# An antibody Fv against a Streptomyces DUF7848 domain-containing protein

The target, possibly one domain of the full protein: MTRRVFRYVPYVIAQDPTAAPEYTSRCVSGDETDCGAESGARSDPADVEEWQRRHTQDTRHTRYRRTFADYAVLNPVEER

The starting Fv: VH: EVQLQQSGAELVKAGASVKLSCPASGLSITTGSLHWVKQRPEQGLEWIGRILPLHNFTKFDPKFQGKATITADTSSNTAYLQLSSLTSEDTAVYYCARRATFYKTYWGQGTTLTVSS VL: DIQMTQSSSSFSVSLGDRVTITCKATEDIDDYLAWYQQKPGSAPRLLISGADYLQTGVPSRFSGSGSGKDYTLSITSLQTEDVATYYCQQYENGDWTFGGGTKLEIK

This is the structural model for those sequences.
């Protein structure tokens, strides 16, 4: 009786080139409660920084939580 | 002061590859995006693509997919443009540009690439 | 993909003229618009960013205006050093697009 040999196919993990990265910022300033204002997604950190600067000018809030997100794809590695 | 000191002029044979460099000083390349722009003799400006070095994200104009590769070395604060399978159409000045804020972008002086047959 | 169209490829102008160059985007770019000046043999020089923000060292005779899809560069009293090619550029989505350029030539 011939048994099949199992071989795990390794994957290369890469950034998805078809999806733009997302930068966001949320104002977490406040003496007793979070402000909670959000920039919305931007494709460049400079744009999020400009949103933060404008928000600080309007509110005097100075503390922000920033998030970066990208998309990944896994591609099987072909032998040889 | 922020400076992008691009590498010197290149003369390269058709079919070869070349790697152009854009060392930056005065700010870290990890804090924003860096772009490459092509300008053929007496022609307009063509965006090649960008890199976000902190995340190793790259994106290219479709015309440069497969032609251009953009990389960065954060330890040397330098971005690179590699062009493959060179033809006479690749003869141009290549600029790097660093977007620092919403209002400010810094440009290198340009590197002239000449592709000979 | 956002395309940028400049209204003319060239203008013949006289010293002292008021010159207006327009640029139209295919999508609303929310003032993510820059104007560049380029002279032969030199890198582009950033004049205006954010549609209307004049860069340090740029003469006050230059100004930018517009919103949405339609943007304008104005030179109120043309001088000999203003003879150059002018490009608009969008940078809203991180993918840059340049207009085709407008060359100013003295009559």
């Amino acid at each position: 009786m011939t048994r099949r040999v199992f071989r795990y196919v390794p994957y290369v993990i890469a950034q998805d080139p078809t999806a733009a990265p997302e930068y966001t910022s949320r104002c977490v300033s406040g003496d007793e409660t979070d402000c909670g204002a959000e920039s919305g997604a931007r494709s460049d950190p400079a744009d999020v920084e400009e949103w933060q600067r404008r928000h600080t000018q309007d509110t005097r809030h100075t503390r922000y939580r920033r998030t970066f997100a990208d998309y990944a794809v896994l591609n099987p590695v072909e032998e040889r | 002061e922020v400076q992008l000191q691009q590498s010197g002029a290149e003369l390269v044979k058709a079919g070869a590859s070349v790697k152009l460099s854009c060392p930056a000083s005065g700010l870290s390349i990890t804090t924003g995006s860096l772009h490459w722009v092509k300008q053929r003799p007496e022609q307009g400006l063509e965006w090649i693509g960008r890199i976000l070095p902190l995340h190793n994200f790259t994106k290219f104009d479709p015309k440069f997919q497969g032609k251009a590769t953009i990389t960065a070395d954060t330890s040397s604060n330098t971005a690179y443009l590699q062009l493959s399978s060179l033809t006479s159409e690749d003869t141009a000045v290549y600029y790097c540009a660093r977007r620092a804020t919403f209002y400010k972008t810094y440009w290198g002086q340009g590197t002239t690439l000449t592709v000979s047959s | 993909d956002i395309q940028m169209t400049q209204s003319s490829s060239s203008f013949s102008v006289s010293l002292g003229d008021r010159v207006t160059i327009t640029c139209k985007a295919t999508e609303d770019i929310d003032d993510y618009l820059a104007w560049y000046q380029q002279k032969p043999g030199s890198a582009p020089r950033l004049l205006i960013s954010g549609a209307d923000y004049l860069q340090t060292g740029v003469p006050s005779r230059f100004s930018g205006s517009g919103s949405g899809k339609d943007y304008t560069l104005s030179i109120t009293s043309l001088q000999t050093e203003d003879v150059a090619t002018y490009y608009c550029q969008q940078y809203e989505n991180g993918d840059w697009t340049f207009g085709g350029g407008t060359k100013l030539e003295i009559k």

The site centered on the target's R42–D44 loop and the following helix, which carried P45, A46, the acidic D47, E49 and E50, and the basic R53 and R54. Alongside lay strand residues Q15, Y23 and F68 and the D16–P21 loop.

Binder residues carry H: or L: for the heavy or light chain and are numbered sequentially along each. Unprefixed residues belong to the target. All structures and binding effects here were computed, and none was checked by experiment. Each variant was built on, and compared with, the best design up to that point, called the working design.

## CDR-H1 and CDR-H2

The first swap, H:T31->D, changed a CDR-H1 threonine that only grazed target P45 and E49. The predicted verdict on binding was steady. Aspartate grazed the same pair, suggesting a position too peripheral for the added charge to matter. The swap was not kept.

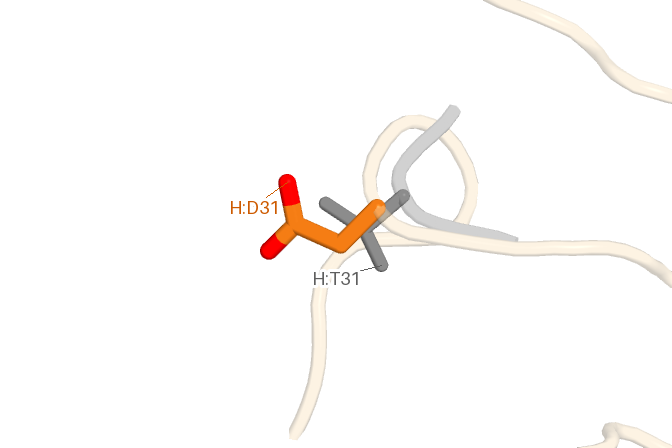
H:T31->D, with the old side chain gray and the new one orange; target residues, blue in these close-ups, are too distant to appear. Here and below, any dashes link polar atoms that lie close in one sampled model; a bond that most other predictions lack is treated as absent in the text.

H:L54->Q replaced a CDR-H2 leucine that had no lasting contact with the target. Predicted binding went up, and this variant became the working design. Glutamine made no lasting contact either, so the contacts did not explain the gain. A polar side chain may simply have suited an exposed position better.

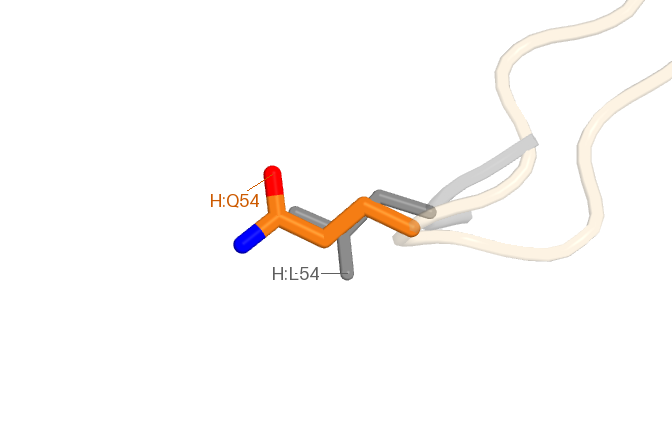
H:L54->Q, with no target residue near enough to draw.

H:F57->L altered a CDR-H2 ring that rested against target Q15 and P21. According to the prediction, it made the binder far worse at holding the target. The variant could not be placed reliably. Leucine is also hydrophobic, so the loss probably reflected shape: a flat aromatic face can cover a proline ring in a way that a shorter, branched side chain cannot.

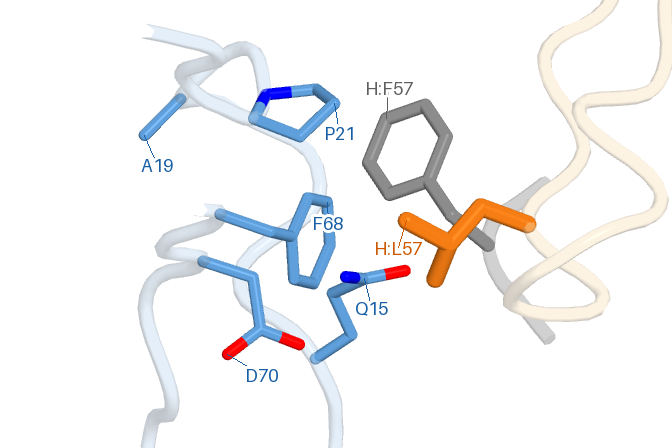
H:F57->L beside target Q15, A19, P21, F68 and D70.

Next door, H:N56->H replaced an asparagine that brushed target Q15. With this swap, affinity was expected to hold about steady, and asparagine stayed. The histidine and H:T58 each gained a backbone hydrogen bond to Q15, and H:R50 settled against P21, while H:Y103 lost its packing on E50. These changes may have offset one another; new hydrogen bonds need not add up to a better design.

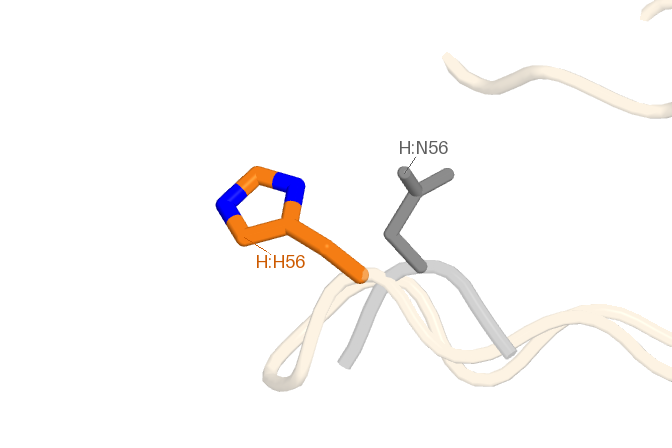
H:N56->H, with no target residue within drawing range.

H:R50->E reversed the charge of a CDR-H2 arginine that hydrogen-bonded to the backbone of target S43. The variant's modeled binding fell far short of the working design's. No trustworthy pose emerged, but a likely cause was repulsion, since the new carboxylate would have sat near target D44.

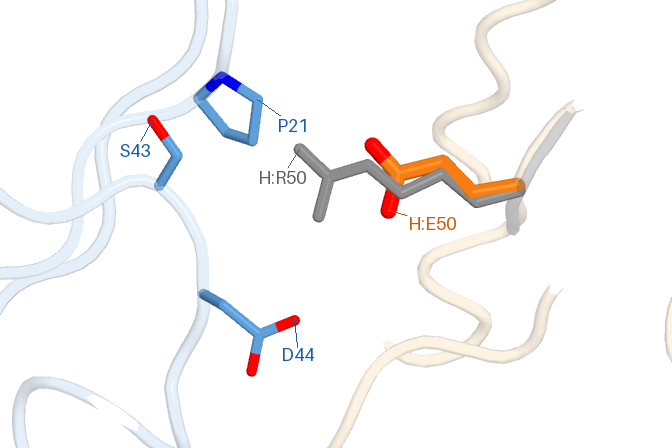
H:R50->E laid onto the earlier design's pose, with target P21, S43 and D44.

## CDR-H3, CDR-H2 and the light-chain loops

H:Y103->K changed a CDR-H3 tyrosine that lay against target E50 and hydrogen-bonded to R54. The binder with lysine was predicted to underperform the working design. Its placement was uncertain. Lysine might have paired with E50, but it lacked the ring's broad surface and would have brought positive charge toward R54.

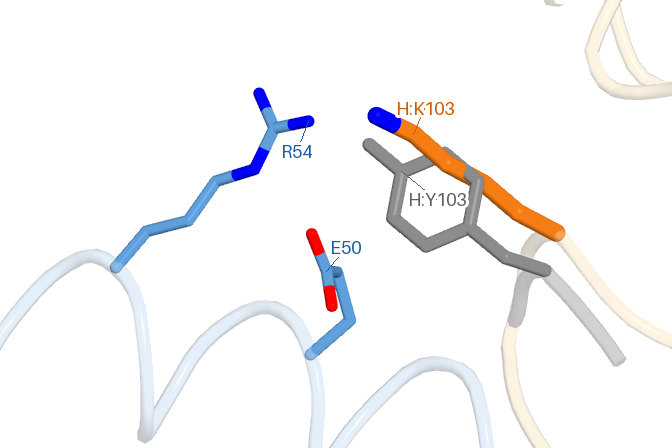
H:Y103->K with target E50 and R54.

H:L52->G removed a CDR-H2 side chain that leaned on target Y23. The computed verdict was weaker binding. The model settled on no dependable arrangement. Glycine presumably left a gap where leucine had supplied hydrophobic surface, and it may also have loosened the loop.

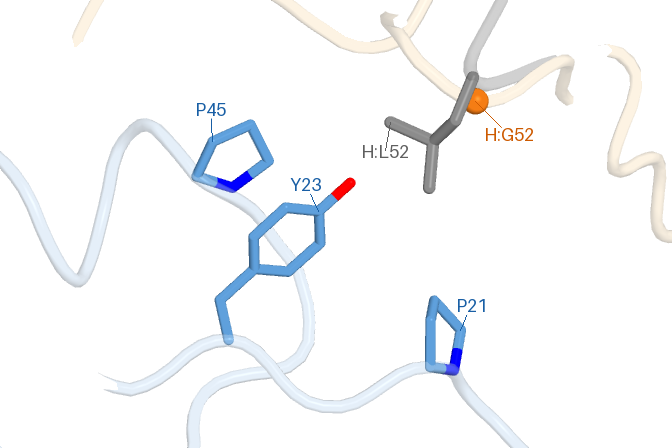
H:L52->G superimposed on the earlier design's pose, with target P21, Y23 and P45.

H:Y103->L returned to the tyrosine that touched target E50 and R54. Predicted binding went down sharply, and again the pose was unreliable. Both replacements gave up the ring and its hydroxyl, which suggested that tyrosine's mix of flat surface and polarity suited this spot. Leucine may have fared worse than lysine because it offered the charged helix nothing polar.

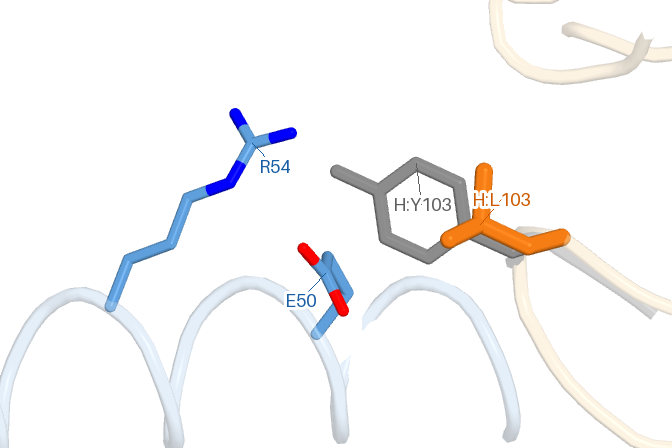
H:Y103->L with target E50 and R54.

In CDR-L3, L:G94->D added a side chain where glycine had only skimmed target S43. The prediction made this binder much worse at holding the target. It yielded no convincing complex. Aspartate could have crowded the target loop, placed like charge near D44, or disturbed a backbone shape that depended on glycine.

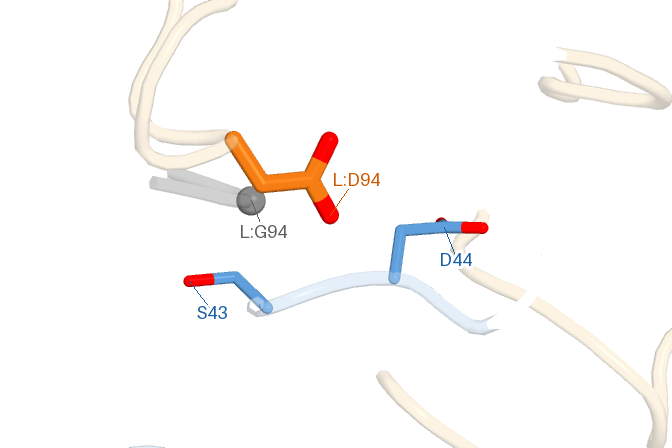
L:G94->D near target S43 and D44.

H:H55->N replaced a well-connected CDR-H2 histidine, which packed against target Y23 and F68, hydrogen-bonded to Y23 and made a backbone hydrogen bond to Q15. With asparagine there, affinity was expected to fall. The binding mode was left unresolved. Asparagine can mimic some of histidine's hydrogen bonding, so the missing ring, set against two target aromatics, was the likelier problem.

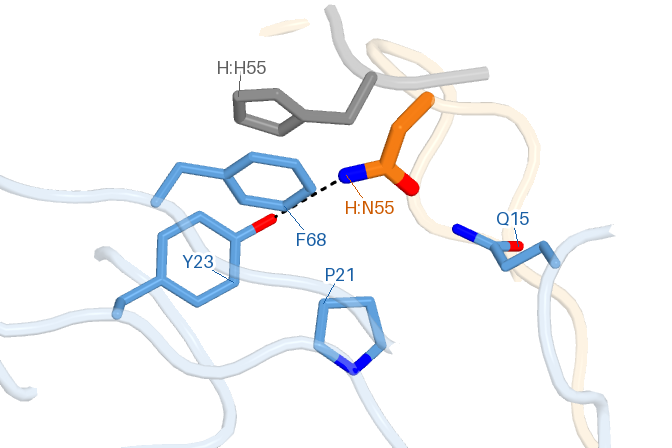
H:H55->N with target Q15, P21, Y23 and F68.

H:A100->L enlarged a CDR-H3 alanine in glancing contact with target A46 and E49. The variant's computed binding trailed the working design's by a wide margin. With no reliable pose, the cause remained unclear. Leucine may have been too bulky for the loop, displacing neighbors such as H:R99, which formed salt bridges with target D44 and D47 in the starting design.

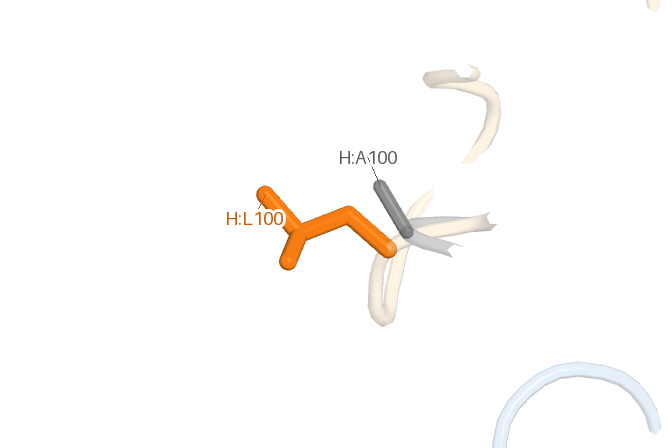
H:A100->L, with no target residue close enough to show.

L:G94->N put a neutral amide in place of the glycine beside target S43. This binder was predicted to underperform the working design, though less severely than the aspartate variant. It too lacked a dependable pose. Since the two side chains are similar in size, the comparison suggested that losing glycine carried a cost and that negative charge added to it.

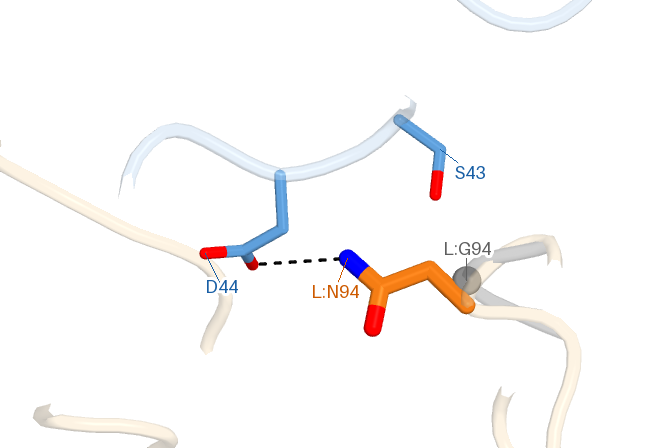
L:G94->N near target S43 and D44.

L:Y32->N shortened a CDR-L1 tyrosine that packed against target D47. The modeled verdict was much weaker binding. The variant found no convincing position on the target. Asparagine kept polarity but probably lacked the reach and surface to cover this part of the helix.

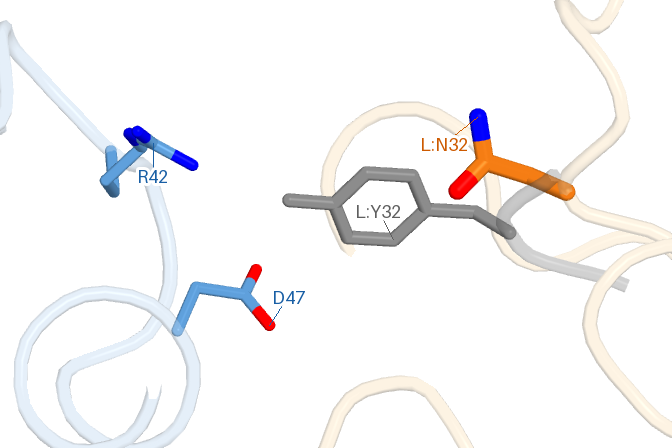
L:Y32->N with target R42 and D47.

## Facing the target's loop and helix

H:R50->Y revisited the arginine that hydrogen-bonded to the backbone of target S43. Predicted binding went up, and the swap joined H:L54->Q in the working design. Tyrosine itself touched P21 and S43 only lightly. Elsewhere, H:F57 gained packing on F68 and D70 and H:T58 made a backbone hydrogen bond to Q15, while H:Y103 lost its packing on E50. The benefit may have been indirect, through better seating of CDR-H2. Taken with the glutamate variant, this suggested that the position needed no positive charge but tolerated an acid poorly.

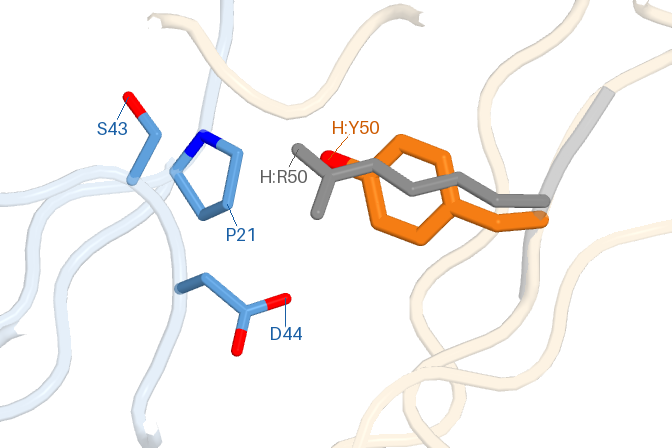
H:R50->Y with target P21, S43 and D44.

H:S33->N lengthened a CDR-H1 serine that hydrogen-bonded to target D44. According to the prediction, the binder became far worse at holding the target. Asparagine packed on D44 and hydrogen-bonded to the S43 backbone instead, while H:L52 lost its packing on P21 and H:H55 its hydrogen bond to Y23. The larger side chain seemed to give up a well-placed bond and nudge CDR-H2 out of position.

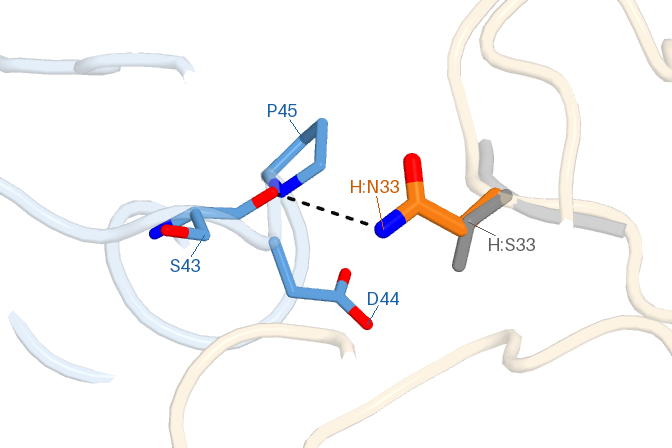
H:S33->N with target S43, D44 and P45.

H:T101->Y put a ring on a CDR-H3 position that had only light contact with target A46 and R53. With this swap, affinity was expected to rise, and it was carried forward. Tyrosine lay across P45, A46 and E49, and the pose shifted. H:S33 added packing and a backbone hydrogen bond with D44, H:L52 traded Y23 and P45 for S43, and H:F57 left F68. Covering the start of the helix, where proline and alanine offered nonpolar surface, plausibly drove the gain, though the shift may have contributed.

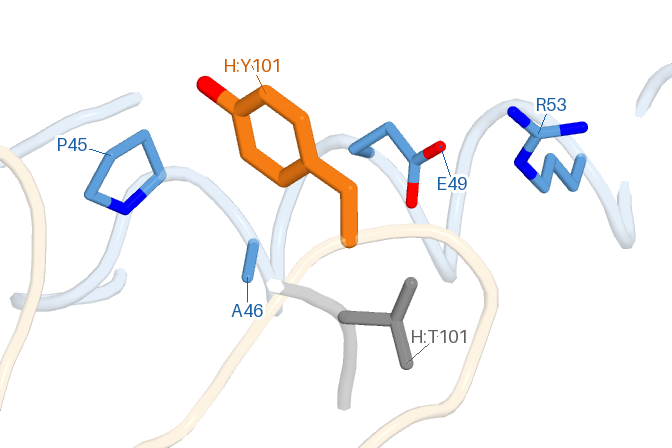
H:T101->Y with target P45, A46, E49 and R53.

L:Y91->R replaced a CDR-L3 tyrosine that both packed against and hydrogen-bonded to target E50. The variant's predicted binding fell well below the working design's, and tyrosine stayed. Arginine formed no salt bridge with E50 and merely brushed D47. H:H55 lost both its contacts with Y23, and H:F57 moved from P17 to T18. New contacts from H:Y103 to E49 and from the L:G50 backbone to E50 evidently did not compensate. Opposite charge seemed a poor substitute for a ring and hydroxyl that already fitted.

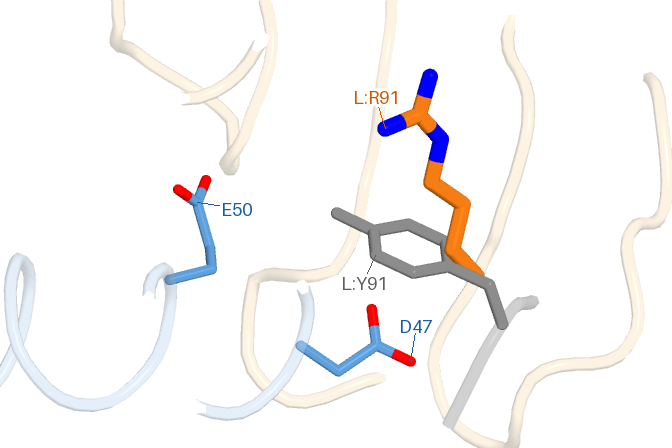
L:Y91->R with target D47 and E50.

## The whole interface

The best design overall carried H:R50->Y/H:L54->Q/H:T101->Y: VH: EVQLQQSGAELVKAGASVKLSCPASGLSITTGSLHWVKQRPEQGLEWIGYILPQHNFTKFDPKFQGKATITADTSSNTAYLQLSSLTSEDTAVYYCARRAYFYKTYWGQGTTLTVSS VL: DIQMTQSSSSFSVSLGDRVTITCKATEDIDDYLAWYQQKPGSAPRLLISGADYLQTGVPSRFSGSGSGKDYTLSITSLQTEDVATYYCQQYENGDWTFGGGTKLEIK

It was predicted to bind far better than the starting Fv, although its modeled interface was only moderately certain.

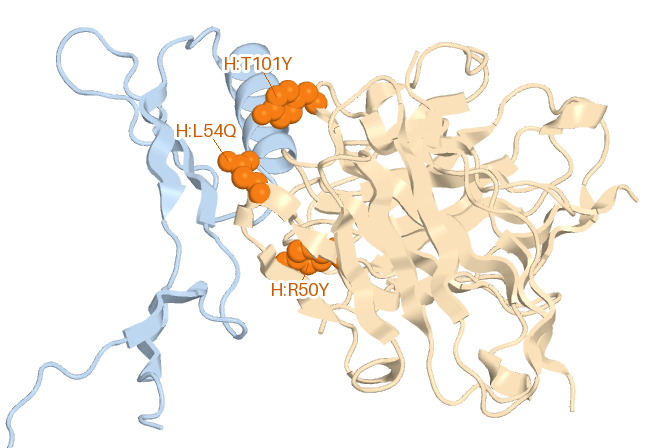
The final complex, with the target pale blue, the binder pale orange and the side chains that differ from the start as orange spheres.

The predictions favored aromatic cover along the target helix: H:Y101 over P45, A46 and E49, H:Y103 against E50 and R53, L:Y91 on E50, and L:Y32 across R42, D47 and E50. They also favored rings on the neighboring patch, with H:H55 against P21, Y23 and F68 and H:F57 along the P17–P21 loop. Between these areas, the preferred residues were a small hydroxyl at H:S33 for D44, a hydrophobic side chain at H:L52, and tyrosine at H:50, which hydrogen-bonded to S43 in the final model. Glutamine was preferred at H:54 without an evident contact.

Salt bridges completed the modeled interface: H:R99 with D47 and E50, L:D30 with R42 and R54, L:D31 with R54, and L:E92 with R42. These binder positions were never varied, so their importance remained untested.

The predictions argued against acids near the target's S43–D44 loop, larger side chains at H:S33, H:A100 and L:G94, and stripping H:L52 to glycine. Most consistently, they argued against replacing a contacting ring with a nonaromatic side chain, even one whose charge looked complementary.